What a nanobody needs at the tyrosine site of a DUF4357 domain-containing protein

Only one tyrosine sits in this binding site, and it is the site's most distinctive residue: a broad aromatic ring that can stack against greasy side chains, with an edge that can also accept polar company. Around it lie a histidine, a valine, a proline, several arginines and a few small polar residues, so a binder meets both apolar and charged ground. The target is a DUF4357 domain-containing protein from Alphaproteobacteria, and the sequence shown may be one domain of it. The binder is a nanobody, a single antibody domain that reaches its target mainly through three loops, CDR1, CDR2 and CDR3. Every structure and every outcome below is computed; nothing has been measured in a laboratory.

Target sequence: MSKKDWFVMRPQKAQAYGRPEADGFLVHKGSTAMRDGSPSVKRDREERDRLVRQGILVPDSDPDLYRFSCDHLFSSSSAAGGVIRDGNCSGPQSWRRPSDNKTLKDASE
Starting nanobody sequence: QVQLQESGGGLVQAGGSLRLSCAASGSLSSNYVAGWYRQAPGKQREFVAISIGELTVYAGSVKGRFTISRDNAKNTVYLQMNSLEPEDTAVYYCNVWDDNGVYWGQGTQVTVSA

Folding the sequences together gives this model.
Amino acid sequence: MSKKDWFVMRPQKAQAYGRPEADGFLVHKGSTAMRDGSPSVKRDREERDRLVRQGILVPDSDPDLYRFSCDHLFSSSSAAGGVIRDGNCSGPQSWRRPSDNKTLKDASE
Amino acid sequence: QVQLQESGGGLVQAGGSLRLSCAASGSLSSNYVAGWYRQAPGKQREFVAISIGELTVYAGSVKGRFTISRDNAKNTVYLQMNSLEPEDTAVYYCNVWDDNGVYWGQGTQVTVSA
């Protein structure tokens, strides 16, 4: 079973849309991610750069952003959020349901 | 303080079209997220469409028939509804989420007759 709700993150200029899945966290095609969010977080930047090399993230018309060229399943909401903000992310506390602003953590209860 | 007012609902025959408008009073942050939801009698409110920056996403039941758009100069969000079916009958609510809060309109009734 999976919840059908969708959640939003808006770190800085980036805007991303995603939902939990049974085996991870799906980020919707067309979502954007920061190119330079927090330069001190090496692991998330390495994953972001790998997605760029694979063509999953492509340059956006805004030079500060990348854009997802396809839907992409991350291992977790924190892994997705870390790539999108280019920095540390507590996914359950960062992704929010736009209808009521509840966090992913609170909405799952 | 932002207030939202929907308009454009009404009675329409199946196959017809309607355009809903949602006018915002007050200032919205430039990165606001806009959406449309609907609630049919006896059912829970359901997602219809969302606009996040340049991204638009639709519920499967309306994809290809409905289009969300916005005019930021007028602080107005639209829902163009084409090829309407009786199952689209509902009260449609506009939703905006920005840096300052979550806002809902009062709703506009859409009734699609066979």
């Amino acid at each position: 079973m999976s919840k059908k709700d969708w959640f939003v993150m808006r770190p800085q200029k980036a805007q991303a849309y995603g939902r939990p899945e049974a085996d991870g966290f799906l980020v919707h095609k067309g979502s954007t991610a920061m190119r330079d969010g927090s330069p001190s977080v090496k692991r998330d930047r390495e994953e972001r750069d790998r997605l760029v090399r694979q063509g999953i993230l492509v340059p956006d018309s805004d030079p500060d952003l990348y854009r997802f060229s396809c839907d992409h399943l991350f291992s977790s909401s924190s892994a997705a959020g870390g790539v999108i903000r280019d920095g540390n992310c507590s996914g359950p506390q960062s992704w929010r349901r736009p209808s009521d602003n509840k966090t992913l953590k609170d909405a799952s209860e | 303080q932002v207030q939202l007012q929907e308009s454009g609902g009404g009675l329409v025959q199946a196959g017809g079209s309607l355009r809903l408008s949602c006018a915002a009073s007050g200032s919205l942050s430039s990165n606001y997220v806009a959406g449309w939801y609907r609630q049919a009698p006896g059912k829970q409110r359901e997602f219809v469409a969302i606009s996040i920056g340049e991204l638009t996403v639709y519920a499967g039941s309306v994809k290809g028939r409905f289009t969300i758009s916005r005019d930021n100069a007028k602080n107005t969000v639209y829902l163009q509804m084409n090829s309407l079916e009786p199952e689209d009958t509902a009260v449609y609510y506009c939703n905006v989420w920005d840096d300052n809060g979550v806002y809902w309109g009062q709703g506009t009734q859409v009734t699609v007759s066979a």

Residues are numbered sequentially along each chain, not by an antibody scheme. In the starting model, the binder's CDR2 lies over the target's Tyr17: Ile50, Ile52, Leu55 and Val57 all pack there. Binder Glu54 forms a salt bridge with target Arg67, though target Asp60, of like charge, is close by. In CDR3, binder Asp99 forms a salt bridge with target Arg10, and binder Trp97 spreads over several target residues. Each design below is compared with the reference, meaning the best design so far, which at first is the starting nanobody.

What happens when L55G/D99N changes CDR2 and CDR3 together?

Prediction: the design is predicted to bind far worse, so the reference stays. Binder Leu55 packs on target Tyr17 and Gly30, and binder Asp99 holds its salt bridge with target Arg10. With both edits the model finds no placement it can trust, so no new contacts can be read. Asparagine has no charge to offer Arg10, which probably contributes, but the two edits are not separated.

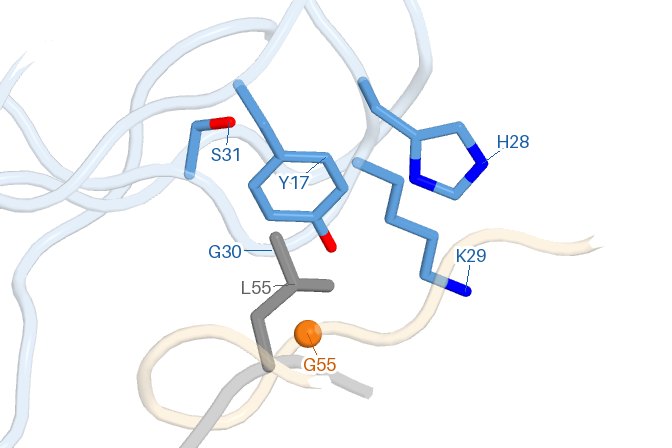
Close-up of L55G, with the old side chain gray, the new one orange, and the target's Tyr17, His28, Lys29, Gly30 and Ser31 blue. Throughout, dashed lines are the polar contacts of just the one model drawn; the description keeps to bonds found in a majority of the models.

How does the reference respond to I50V/V57I, two swaps between similar apolar residues in CDR2?

Prediction: far worse binding is predicted, and neither edit is kept. In the reference, binder Ile50 packs on target Tyr17 and Pro98, while binder Val57 packs on Tyr17 and His28. The edited pair has no dependable modelled position. Valine is slightly smaller than isoleucine, so Val50 may fill its place less well, though the size of the drop is hard to explain from such mild changes.

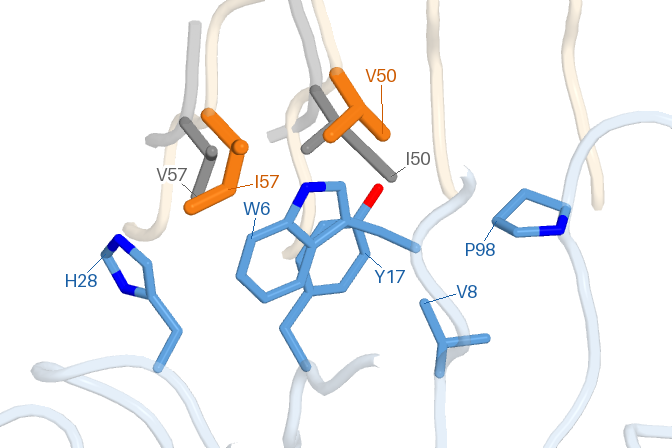
Close-up of V57I and I50V, with the target's Trp6, Val8, Tyr17, His28 and Pro98.

What does I52L/L55Y do, again within CDR2?

Prediction: this design is predicted to bind far worse, and the reference is unchanged. Binder Ile52 packs on target Val8, Gln15 and Tyr17; binder Leu55 packs on Tyr17 and Gly30. The model gives no trustworthy view of what replaces those contacts. Tyrosine is much bulkier than leucine and may not fit at 55, but the leucine at 52 could share the blame.

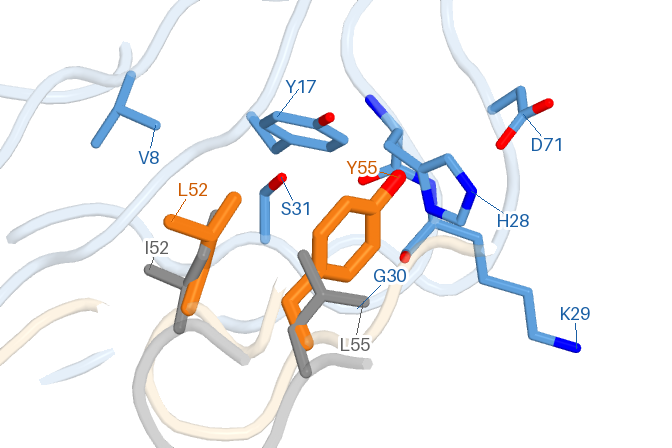
Close-up of L55Y and I52L, the variant laid onto the earlier design's pose, with the target's Val8, Tyr17, His28, Lys29, Gly30, Ser31 and Asp71.

What is the effect of L55N/N95M, one edit in CDR2 and one in CDR3?

Prediction: it is predicted to bind far worse, so both edits are dropped. Binder Leu55 has its apolar packing on target Tyr17 and Gly30, whereas binder Asn95 only grazes target Pro98 and Ser99. The new side chains cannot be placed with confidence. A polar asparagine is a poor substitute for leucine against a tyrosine ring, which may account for part of the loss.

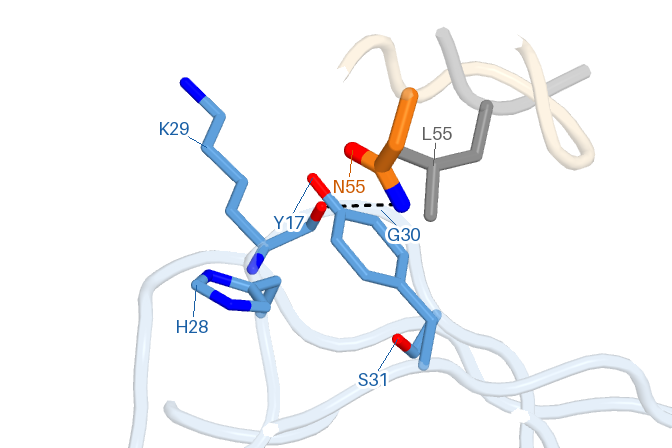
Close-up of L55N, with the target's Tyr17, His28, Lys29, Gly30 and Ser31.

What follows from V57I/W97L, in CDR2 and CDR3?

Prediction: the design is predicted to bind far better, and both edits carry forward into a new reference. Binder Ile57 keeps valine's packing on target Tyr17 and His28. Binder Trp97 packed on target Val8, Arg10, Arg96, Pro98 and Asn101 and hydrogen-bonded to Asn101; Leu97 packs only on Pro98 and Asn101. Elsewhere, the side chain of binder Asn31 gains a hydrogen bond to Arg10, that of Asn95 gains one to the backbone of Pro98, and Leu55 now packs on His28. These gains may outweigh the contacts lost at 97, but the contacts alone do not settle it, nor do they divide the credit between the edits.

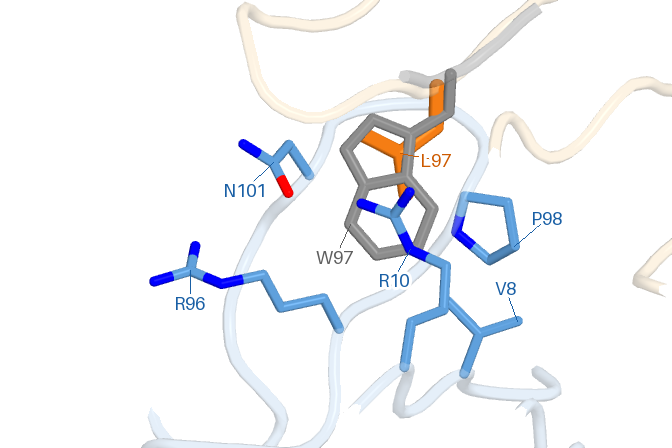
Close-up of W97L, with the target's Val8, Arg10, Arg96, Pro98 and Asn101.

Starting from that reference, what does L55I/N95L do?

Prediction: far worse binding is predicted, and the reference stays. Binder Leu55 packs on target Tyr17 and His28; Ile55 packs on His28, Gly30 and Ser31 instead, leaving the tyrosine. Binder Asn95 loses its side-chain hydrogen bond to the backbone of Pro98, and Leu95 packs on Pro98 and Ser99. Binder Asn31 also picks up packing on Gln15. Leucine's side chain cannot hydrogen-bond, so that loss is one likely cause, with the shift at 55 another candidate.

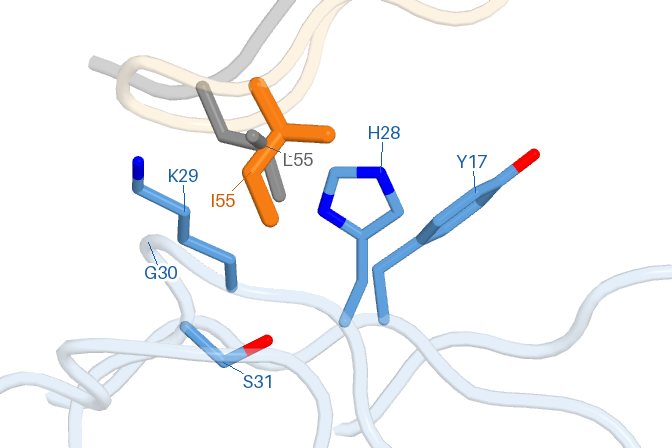
Close-up of L55I, with the target's Tyr17, His28, Lys29, Gly30 and Ser31.

How does S29H/L55F, in CDR1 and CDR2, compare with the reference?

Prediction: it is predicted to bind far worse, and neither edit is retained. Binder Ser29 makes only slight contact with target Arg10, and His29 makes none that lasts. Phe55 still packs on Tyr17 and reaches Gly30, but gives up His28. Two hydrogen bonds also vanish: one from the backbone of binder Asn31 to Gln15, and one from the side chain of Asn95 to the backbone of Pro98. Phenylalanine's extra bulk may be what disturbs these neighbors.

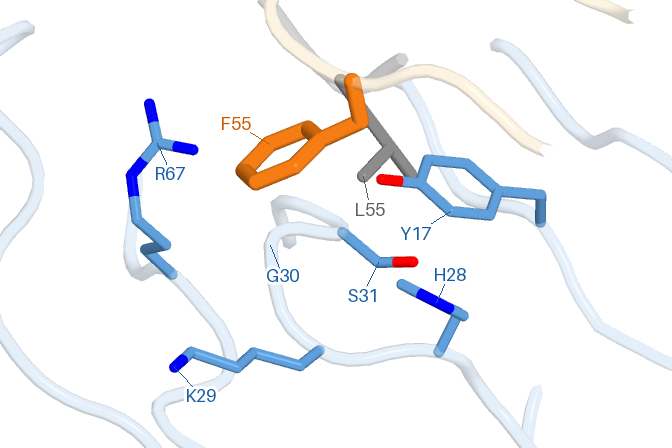
Close-up of L55F, with the target's Tyr17, His28, Lys29, Gly30, Ser31 and Arg67.

What does L55K/L97F do to CDR2 and CDR3?

Prediction: the pair is predicted to bind far worse, leaving the reference as it was. Binder Leu55 packs on target Tyr17 and His28, and binder Leu97 on Pro98 and Asn101. The model offers no reliable arrangement for the replacements. Lysine puts a positive charge where an apolar side chain was packed, a plausible source of trouble, though Phe97 may matter as much.

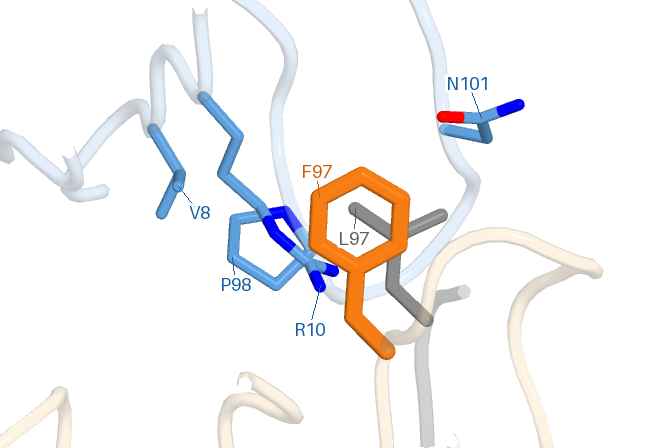
Close-up of L97F, with the target's Val8, Arg10, Pro98 and Asn101.

What is the result of I57F/D99K, again in CDR2 and CDR3?

Prediction: far worse binding is predicted, and the reference holds. Phe57 keeps the packing on target Tyr17 and His28. Binder Asp99, however, had a salt bridge with target Arg10, and Lys99 has no stable contact at all. Binder Asn31 loses its side-chain hydrogen bond to Arg10 and its backbone hydrogen bond to Gln15, while Leu55 trades His28 for Ser31. Placing a positive lysine near a positive arginine is the likeliest cause, since like charges repel.

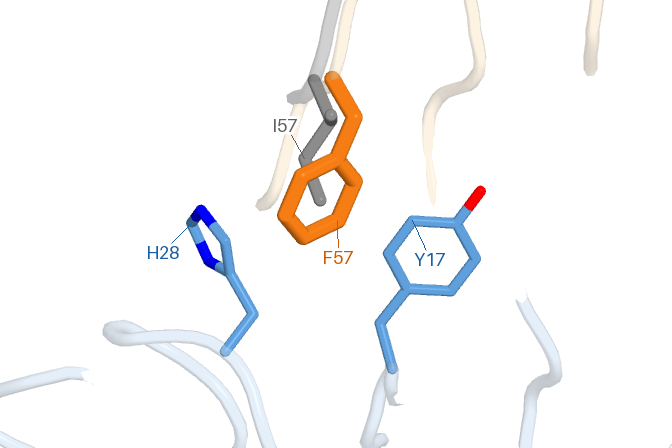
Close-up of I57F, with the target's Tyr17 and His28.

What happens with V33R/L97E, which puts charged residues into CDR1 and CDR3?

Prediction: the design is predicted to bind far worse, and both edits are set aside. Binder Val33 packs on target Val8, and binder Leu97 packs on Pro98 and Asn101. No believable pose emerges for the edited pair. Both edits replace an apolar side chain with a charged one, which probably costs the packing, but which edit hurts more is unknown.

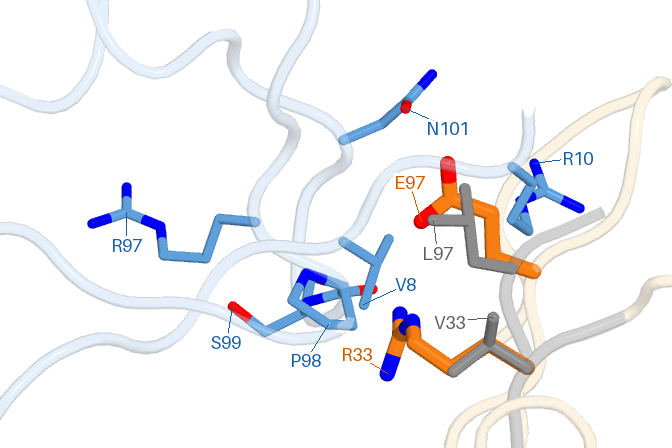
Close-up of L97E and V33R, the variant laid onto the earlier design's pose, with the target's Val8, Arg10, Arg97, Pro98, Ser99 and Asn101.

How does N31L/L97H, in CDR1 and CDR3, fare?

Prediction: it is predicted to bind far worse, so the reference continues. Binder Asn31 is busy: its backbone hydrogen-bonds to target Arg10 and Gln15, and its side chain both hydrogen-bonds to and packs on Arg10. Binder Leu97 packs on Pro98 and Asn101. The edited interface cannot be modelled with confidence. Leucine at 31 cannot replace the side-chain hydrogen bond, a possible reason, but His97 is changed at the same time.

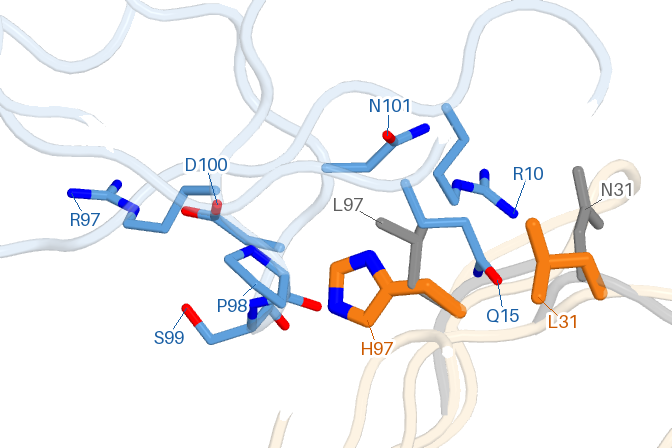
Close-up of L97H and N31L, the variant laid onto the earlier design's pose, with the target's Arg10, Gln15, Arg97, Pro98, Ser99, Asp100 and Asn101.

What does Y32F/L97I do, given that both swaps are chemically mild?

Prediction: far worse binding is predicted, and neither edit carries on. Binder Tyr32 has only passing contact with target Arg10 and Gln15, whereas Leu97 packs on Pro98 and Asn101. The new contacts are not resolved reliably. Isoleucine has the same atoms as leucine but branches differently, so shape at 97 may matter; the contacts do not prove it.

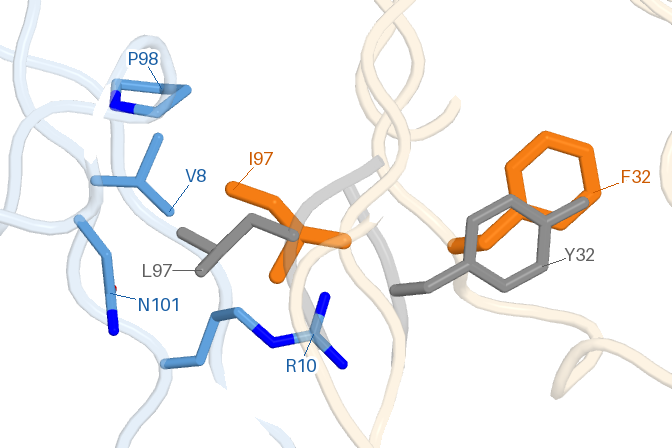
Close-up of L97I and Y32F, with the target's Val8, Arg10, Pro98 and Asn101.

What changes with N31H/I57V, in CDR1 and CDR2?

Prediction: the design is predicted to bind better, a plain gain rather than a large one, and both edits enter the new reference. His31 keeps the backbone hydrogen bond to target Arg10, but the bond to Gln15 and the side-chain contacts with Arg10 are gone. Val57 packs on Tyr17 and His28 just as Ile57 did. The listed contacts therefore do not explain the improvement, and the two edits cannot be told apart.

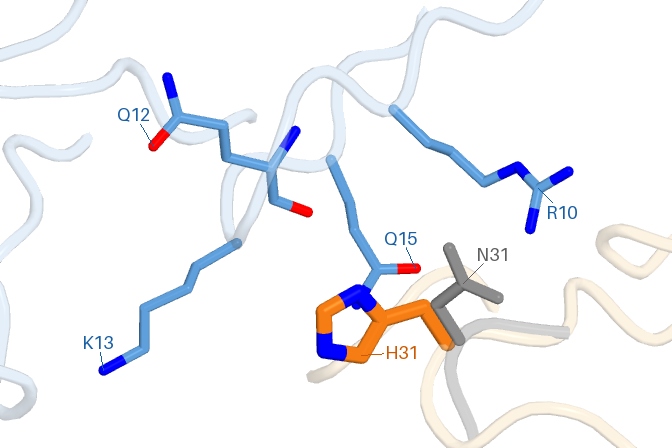
Close-up of N31H, with the target's Arg10, Gln12, Lys13 and Gln15.

From this newer reference, what does L97E/D99E do in CDR3?

Prediction: it is predicted to bind far worse, and the reference remains. Binder Leu97 now packs on target Asn101 alone, and binder Asp99 keeps its salt bridge with Arg10. The model cannot place the two glutamates dependably. Glu99 still carries a negative charge, so missing charge is not the problem there; extra length, or a charge at 97, may be.

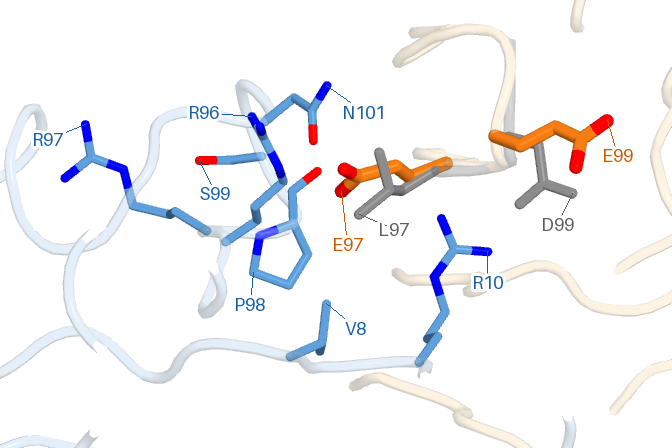
Close-up of L97E and D99E, the variant laid onto the earlier design's pose, with the target's Val8, Arg10, Arg96, Arg97, Pro98, Ser99 and Asn101.

What is the effect of G53N/D99I, in CDR2 and CDR3?

Prediction: far worse binding is predicted, and both edits are left behind. Binder Gly53 has only a light contact with target Gln15, while Asp99 is salt-bridged to Arg10. The edited loops have no settled position in the model. Isoleucine has no charge to pair with Arg10, which likely contributes, though the added side chain at 53 is not ruled out.

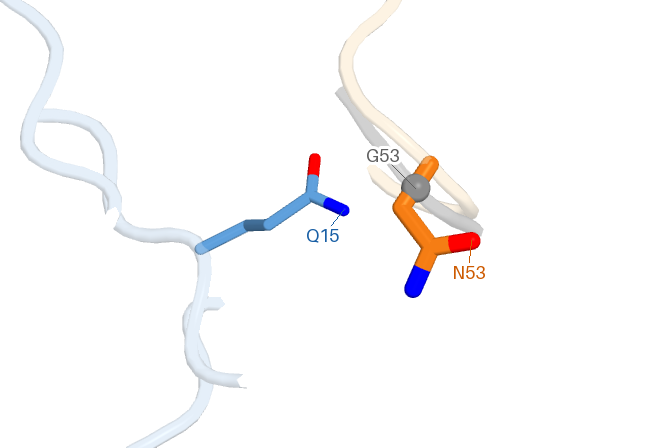
Close-up of G53N, with the target's Gln15.

How does V33L/D99P, in CDR1 and CDR3, compare?

Prediction: this design is predicted to bind far worse, with no change to the reference. Binder Val33 lightly meets target Arg10 and Pro98, and Asp99 supplies the salt bridge to Arg10. What the new residues touch remains uncertain. Proline, like isoleucine, cannot form that salt bridge, so its loss is a reasonable suspect, while the part played by Leu33 is open.

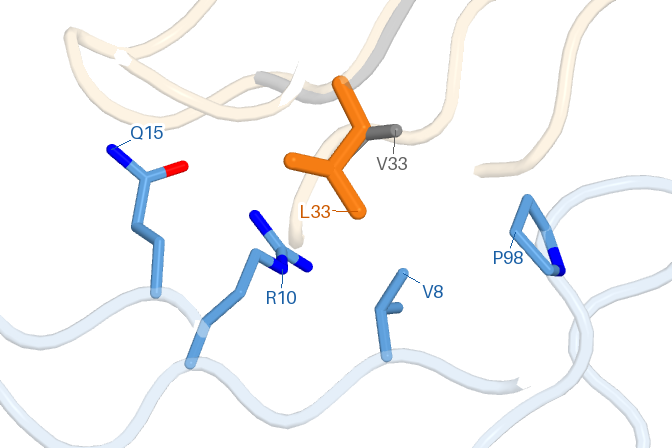
Close-up of V33L, the variant laid onto the earlier design's pose, with the target's Val8, Arg10, Gln15 and Pro98.

What does S29R/L97F do, in CDR1 and CDR3?

Prediction: it is predicted to bind far worse, and the reference is kept. Binder Ser29's slight contact with target Arg10 disappears with Arg29. Phe97, by contrast, packs on Val8, Arg10, Arg96, Pro98 and Asn101, where Leu97 packed on Asn101 alone. More contacts thus accompany a worse prediction. A large aromatic side chain may simply be too bulky at 97, but the contact list does not show why.

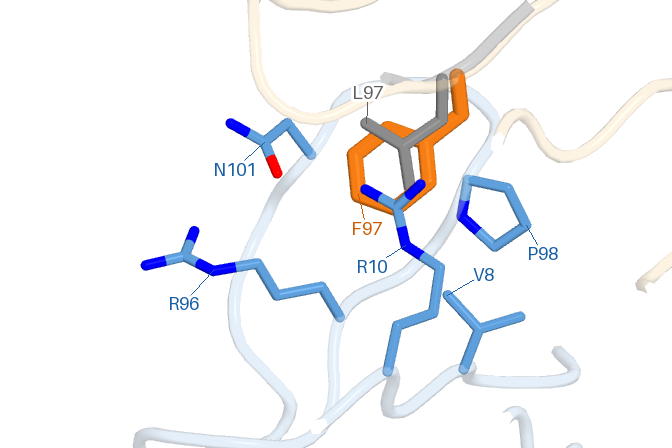
Close-up of L97F, with the target's Val8, Arg10, Arg96, Pro98 and Asn101.

What happens with H31W/L55S, in CDR1 and CDR2?

Prediction: far worse binding is predicted, and neither edit is adopted. The binder also sits differently on the target. The backbone hydrogen bond from binder His31 to target Arg10 is lost, and Trp31 has no lasting contact. Leu55 had packed on Tyr17, His28 and Gly30; Ser55 has only a faint contact with Trp6. Serine is small and polar and offers little packing, which may have helped loosen the original placement.

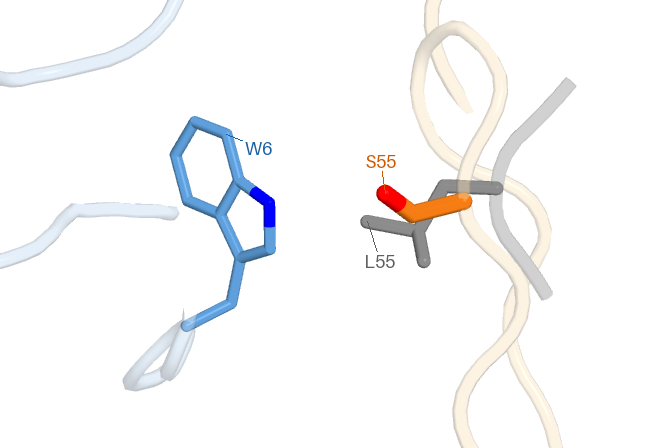
Close-up of L55S, the old binder laid onto the new pose, with the target's Trp6.

What does S29R/Y32F do, with both edits in CDR1?

Prediction: the design is predicted to bind about as well as the reference, which therefore stays. Binder Ser29 gives up its slight contact with target Arg10, and Phe32 touches only Gln15, lightly, where Tyr32 touched both Arg10 and Gln15. Little was at stake at either position, which probably explains the flat result. It also casts suspicion on Phe97 in the earlier S29R/L97F design, since S29R is tolerated here.

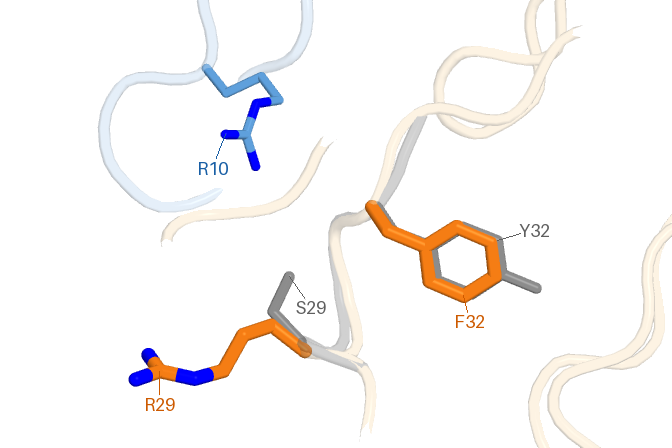
Close-up of Y32F and S29R, with the target's Arg10.

The best design overall is the one that N31H/I57V produced. Because position 57 has returned to valine, it differs from the starting nanobody only by N31H/W97L, and it is predicted to bind far better than that start.

Final nanobody sequence: QVQLQESGGGLVQAGGSLRLSCAASGSLSSHYVAGWYRQAPGKQREFVAISIGELTVYAGSVKGRFTISRDNAKNTVYLQMNSLEPEDTAVYYCNVLDDNGVYWGQGTQVTVSA

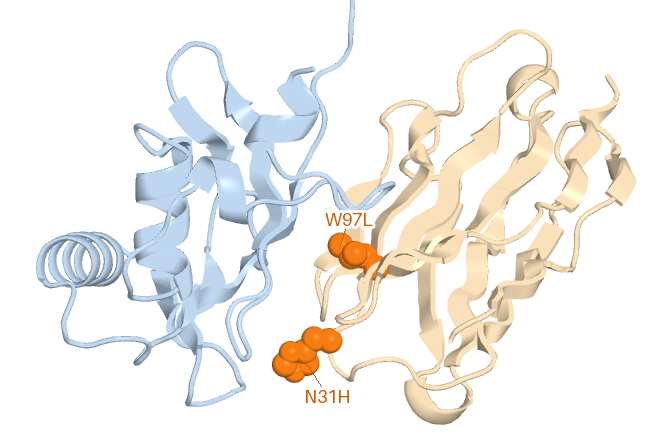
The whole final complex, target pale blue and binder pale orange, with the side chains that differ from the start as orange spheres.

What does this target want from a binder? The predictions favor an apolar CDR2 surface over target Tyr17, His28 and Pro98, built from binder Ile50, Ile52, Leu55 and residue 57. Leucine is the clear preference at 55: glycine, serine, asparagine, lysine, isoleucine, phenylalanine and tyrosine all appear in far worse designs, though always beside a second edit. Position 57 is more forgiving, since valine and isoleucine both occur in successful references.

In CDR3, the predictions favor aspartate at 99, facing target Arg10. Asparagine, lysine, glutamate, isoleucine and proline there all accompany large losses, so a negative charge seems useful but perhaps not sufficient. At 97 they favor leucine over tryptophan, and designs with phenylalanine, isoleucine, histidine or glutamate fare far worse. Asparagine at 95 can hydrogen-bond to the backbone of Pro98, and the two apolar replacements tried there fail alongside changes at 55.

In CDR1, histidine at 31 belongs to the best design, while leucine and tryptophan appear in poor ones; valine at 33 is best left alone on present evidence. Positions 29 and 32 look like the freer places to vary. The broader caution is to avoid charge in the apolar patches and bulk at 55 and 97, and not to equate more contacts with better predicted binding. Nearly every edit was tried in a pair, so single edits would be the fairest next check of these lessons.